Target, a Trm112 family protein from Chloroflexota: MSIGPNTQRLLEEDLLRCPACVTDPERRQAEQDPGRLALVHDAWLVCQSPGCGRKYPIRNDIPVLLISEGDRYRDVSVENLGKP

Starting binder, a 116-residue nanobody (VHH): QVQLVESGGGLVRTGGSLRLSCAASGSIVTIDVAKWYRQAPGLQREWIATIFLGRLDKYASSVEGRFTGSRENEETVYLYLNNLEPEDTAVYYCEVVIFENMEFYWGQGTQVTVSS

The site on the target comprised Asn6, Arg9, Leu10, Glu13, Val22, Thr23 and Arg28 in helices, and Asp14 to Arg17, Asp33, Asp61 to Pro63 and Leu65 in loops. Residues are numbered sequentially along each chain, not by an antibody scheme. All structures and binding effects were computed rather than measured.

The starting binder covered the target's leucines with Val33 in CDR1, Phe52 in CDR2, and Val97, Phe99, Met102 and Phe104 in CDR3. Its Lys35, Lys58 and Glu95 formed salt bridges with the target's Glu13, Asp14 and Arg9, respectively. Each design was built on and compared with the best so far, called the reference, which at first was the starting binder.

With G54L/F104V, the binder was predicted to grip the target more loosely than the reference did. Gly54 in CDR2 had only grazed the target's Val22 and Arg28, whereas Phe104 had rested against its Asn6, Arg9 and Leu10. Valine offers much less surface than phenylalanine, but the design could not be placed reliably, and it did not separate the effects of the two replacements.

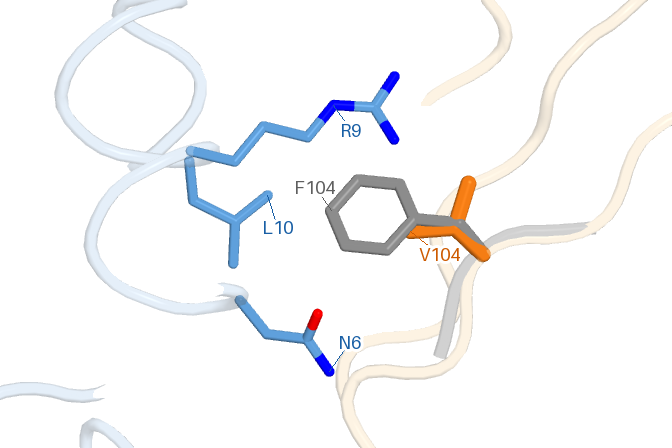
F104V laid onto the reference pose near target Asn6, Arg9 and Leu10, with the old side chain gray, the new one orange and target residues blue. Only one of the repeated predictions is pictured each time, with dashes for its possible hydrogen bonds; the description keeps to bonds found in a majority of the models.

E95L was scored as detrimental to predicted binding. Leucine could not replace the salt bridge from Glu95, in CDR3, to the target's Arg9, and no dependable pose emerged.

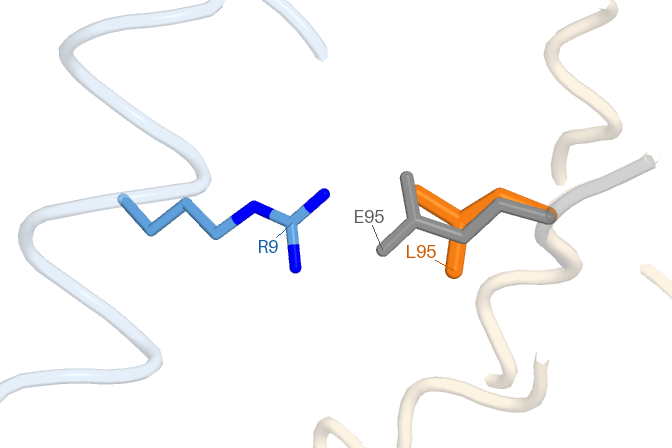
E95L laid onto the reference pose beside target Arg9.

The E95T design's computed binding was judged worse than the reference's, again without a clear pose. Threonine is polar but short and uncharged, which suggested that polarity alone was not enough opposite the target's Arg9.

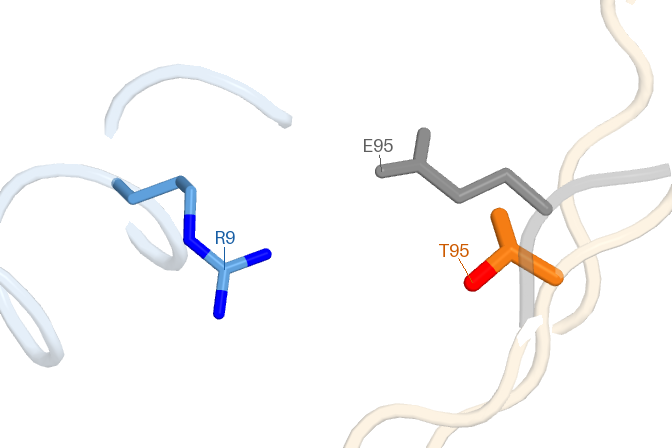
E95T with target Arg9.

F104Y made the modelled binder stick less tightly. Tyrosine kept the ring that had lain against the target's Asn6, Arg9 and Leu10, adding only a hydroxyl. That group may have been hard to accommodate, though the uncertain pose left this unconfirmed.

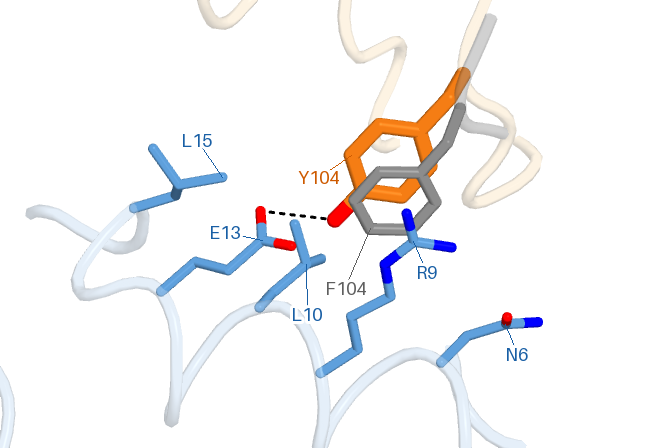
F104Y among target Asn6, Arg9, Leu10, Glu13 and Leu15.

Under K35N, the predicted interface became weaker. Lys35 had paired with the target's Glu13 while sitting near the like charge of its Arg9. The shorter, neutral asparagine gave no well-defined complex, so the salt bridge was probably worth more than any relief from repulsion.

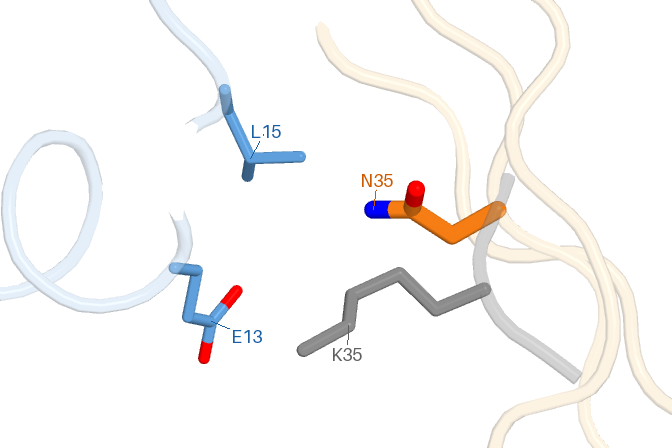
K35N with target Glu13 and Leu15.

Once F99L/F104P was made, the binder was expected to hold the target more loosely. Phe99 had covered the target's Leu10, Leu16 and Leu65, and Phe104 the adjoining helix. Both rings were lost, and proline also constrains the backbone. The pose was unresolved, and neither replacement could be blamed alone.

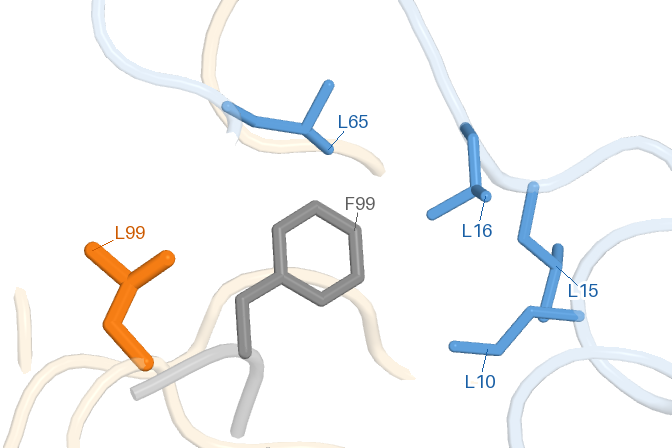
F99L laid onto the reference pose among target Leu10, Leu15, Leu16 and Leu65.

For M102L, the computed verdict was inconsequential. Like methionine, Leu102 made a backbone hydrogen bond to the target's Asn6 and touched its Ile62 and Pro63. Contact with the target's Leu10 disappeared at no evident cost, and the reference stayed unchanged.

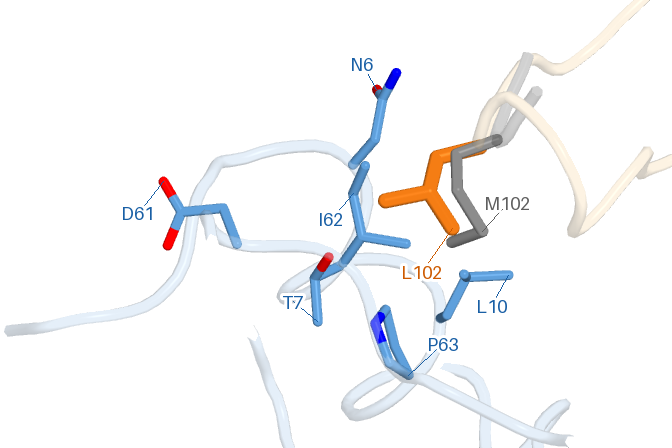
M102L near target Asn6, Leu10, Ile62 and Pro63.

G54L alone was judged better in predicted binding and became the reference. Where glycine had hardly reached the target, leucine packed against Val22 and made a backbone hydrogen bond to Arg28. Elsewhere, the binder's Arg55 gained a salt bridge to the target's Asp33 and its Glu103 a hydrogen bond to Asn6, while its Phe99 left Leu65. Covering the nonpolar valine plausibly helped, and the result pointed to F104V as the liability in the first design.

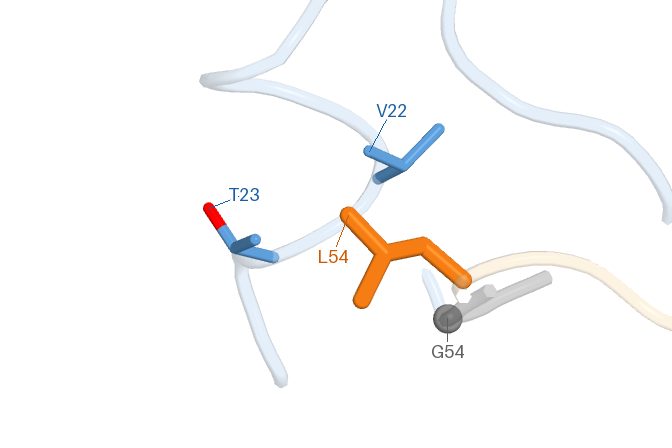
G54L with target Val22 and Thr23.

L54W made the binder stick far less tightly in the prediction. Leucine's contacts with the target's Val22 and Arg28 gave way to a complex with no reliable pose, so the contacts could not explain the size of the drop.

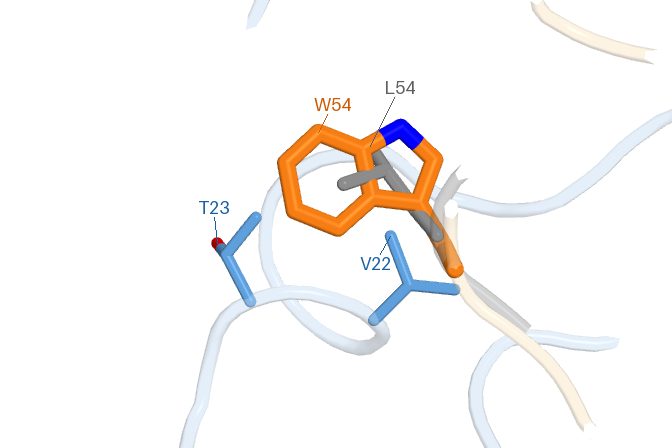
L54W with target Val22 and Thr23.

Under L54Y, the modelled interface became stronger, and this design was carried forward. Tyr54 lay across both Val22 and Thr23 of the target, although the backbone hydrogen bond to Arg28 was absent. The binder's Phe104 also reached the target's Leu15. Broader nonpolar coverage may have accounted for the gain.

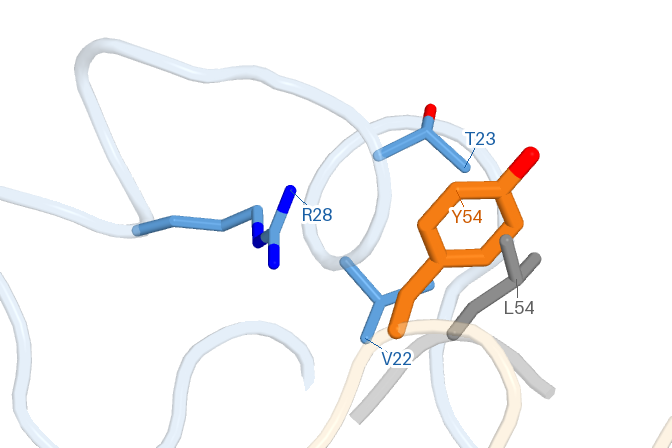
L54Y near target Val22, Thr23 and Arg28.

With L56F, the predicted grip was looser than the reference's. Leu56 in CDR2 had made no lasting contact, and phenylalanine reached the target's Gln32. However, the binder's Arg55 lost its packing on the target's Val22, and its Phe104 came away from Leu15. The new contact with a polar side chain apparently did not repay these losses.

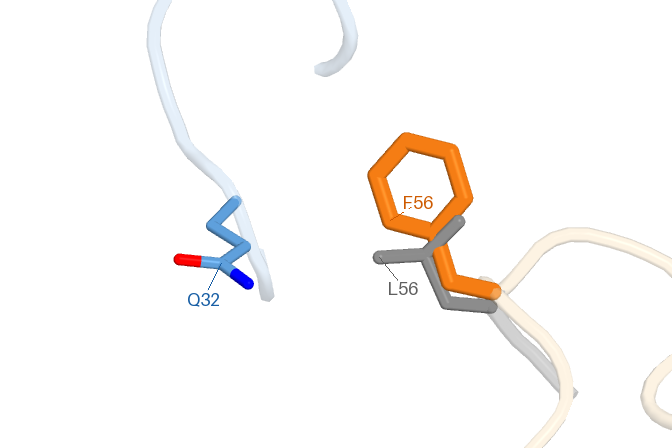
L56F with target Gln32.

R55K was scored as severely detrimental to computed binding. Arg55 had donated a hydrogen bond to the backbone of the target's Asp14 and packed against its Arg17 and Val22, despite the like charge of Arg17. Lysine kept the charge but yielded no trustworthy pose, suggesting that arginine's flat guanidinium group, with its several hydrogen bond donors, mattered.

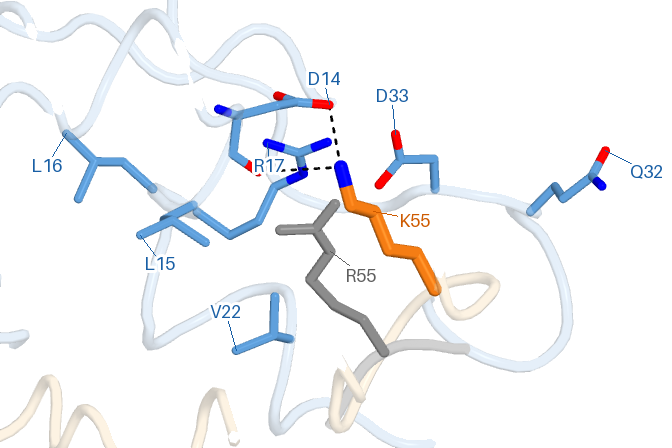
R55K near target Asp14, Leu15, Arg17, Val22 and Asp33.

The E95G design's predicted binding was judged far worse, and its placement was uncertain. Glycine removed the side chain altogether and may also have loosened the base of CDR3. Like leucine and threonine, it lacked the negative charge that had paired with the target's Arg9.

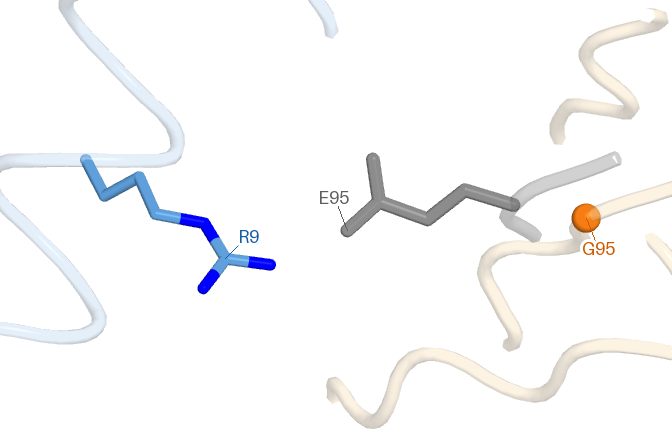
E95G with target Arg9.

M102A made the modelled binder stick more tightly, and it became the reference. Met102 had by then been touching the target's Leu10, Leu16, Pro63 and Leu65. Alanine touched Ile62 instead and kept the backbone hydrogen bond to Asn6. Meanwhile the binder's Val33 gained contact with the target's Leu15, its Phe99 with Leu10, and its Tyr54 made a backbone hydrogen bond to Arg28. A small side chain may have let the loops settle closer, which the similarly bulky leucine would not have allowed.

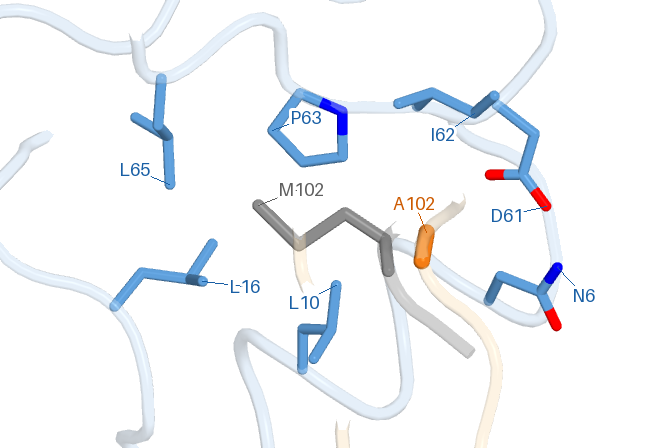
M102A near target Asn6, Leu10, Leu16, Ile62, Pro63 and Leu65.

Under R55Y, the computed interface became much weaker. Tyrosine still lay against the target's Arg17 but lost the hydrogen bond to the Asp14 backbone and the packing on Val22. The binder's Lys58 also came near the like charge of Arg17. Taken with the lysine result, this implied that neither charge nor a flat group alone could stand in for arginine.

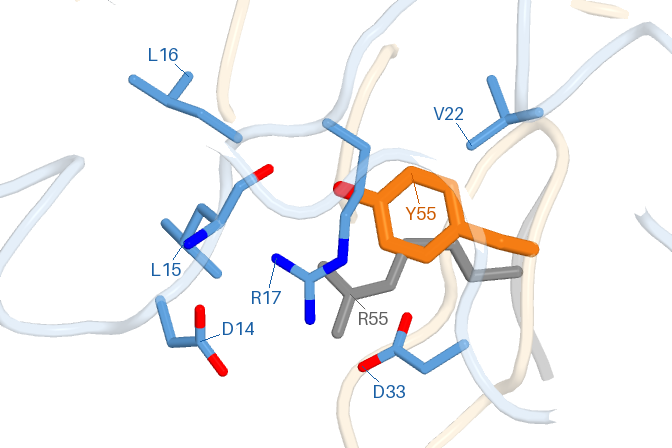
R55Y near target Asp14, Leu15, Arg17, Val22 and Asp33.

Once Y54L was made, the binder was expected to grip about as tightly as the reference, which kept its tyrosine. Leucine now matched tyrosine's contacts with the target's Val22, Thr23 and Arg28. The binder's Arg55 lost Val22 but gained a hydrogen bond to the backbone of the target's Leu15, a residue that Val97 and Phe99 also reached. Tyrosine's earlier advantage thus seemed to depend on the rest of the binder.

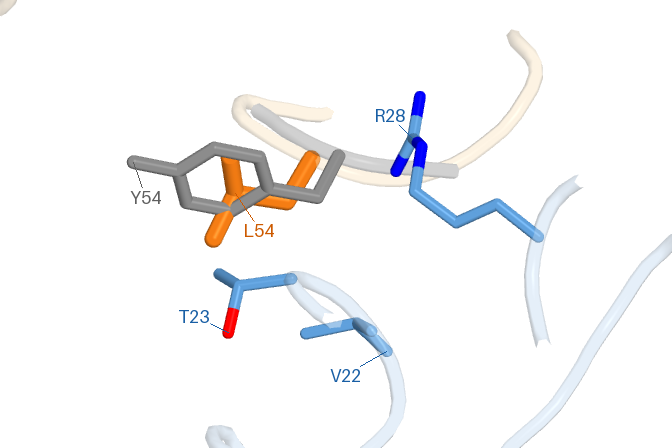
Y54L with target Val22, Thr23 and Arg28.

Y54W/E103R was scored as beneficial to predicted binding and became the reference. Trp54 preserved the packing on the target's Val22 and Thr23 and the backbone hydrogen bond to its Arg28. In CDR3, Glu103 had no steady contact by this stage, and Arg103 only brushed the target's Asn6. The binder's Phe99 gained the target's Leu15, while its Ala102 lost the hydrogen bond to Asn6. Neither replacement could be credited alone. Tryptophan had fared badly alongside Met102 and Glu103, so its effect appeared to depend on context, in a way the contacts did not explain.

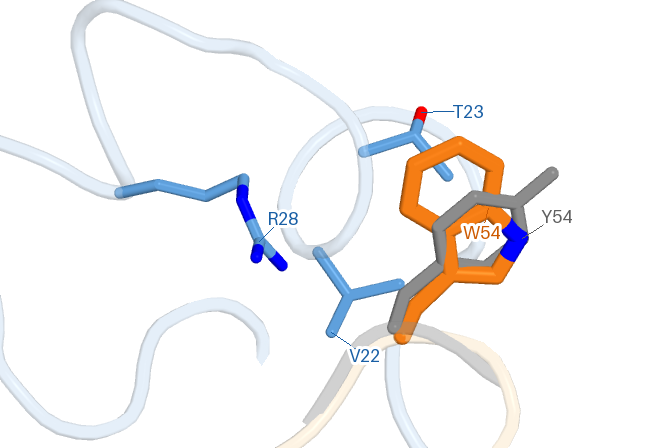
Y54W with target Val22, Thr23 and Arg28.

This last design was the best overall. It differed from the start by G54W/M102A/E103R and was predicted to bind far better, with a confidently modelled interface.

Final binder: QVQLVESGGGLVRTGGSLRLSCAASGSIVTIDVAKWYRQAPGLQREWIATIFLWRLDKYASSVEGRFTGSRENEETVYLYLNNLEPEDTAVYYCEVVIFENARFYWGQGTQVTVSS

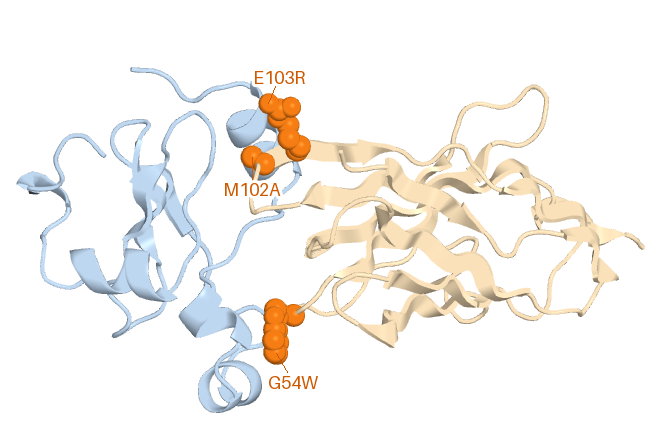
The final complex, with the target pale blue, the binder pale orange and the side chains that differ from the start as orange spheres.

The predictions favored a binder that covered the target's Leu10, Leu15 and Leu16 with nonpolar side chains, here Val33, Val97, Phe99 and Phe104. Around that core they favored Glu95 opposite the target's Arg9, Lys35 opposite its Glu13, and arginine specifically at binder position 55, against the Asp14 backbone, Arg17 and Val22. Position 54 did best with a sizeable hydrophobic or aromatic side chain over the target's Val22 and Thr23, although tryptophan was favored only alongside Ala102 and Arg103. Position 102 did best with a small side chain beside the target's Ile62. The predictions argued against neutralizing binder positions 35 or 95, replacing Arg55 or Phe104 even conservatively, and putting phenylalanine at position 56.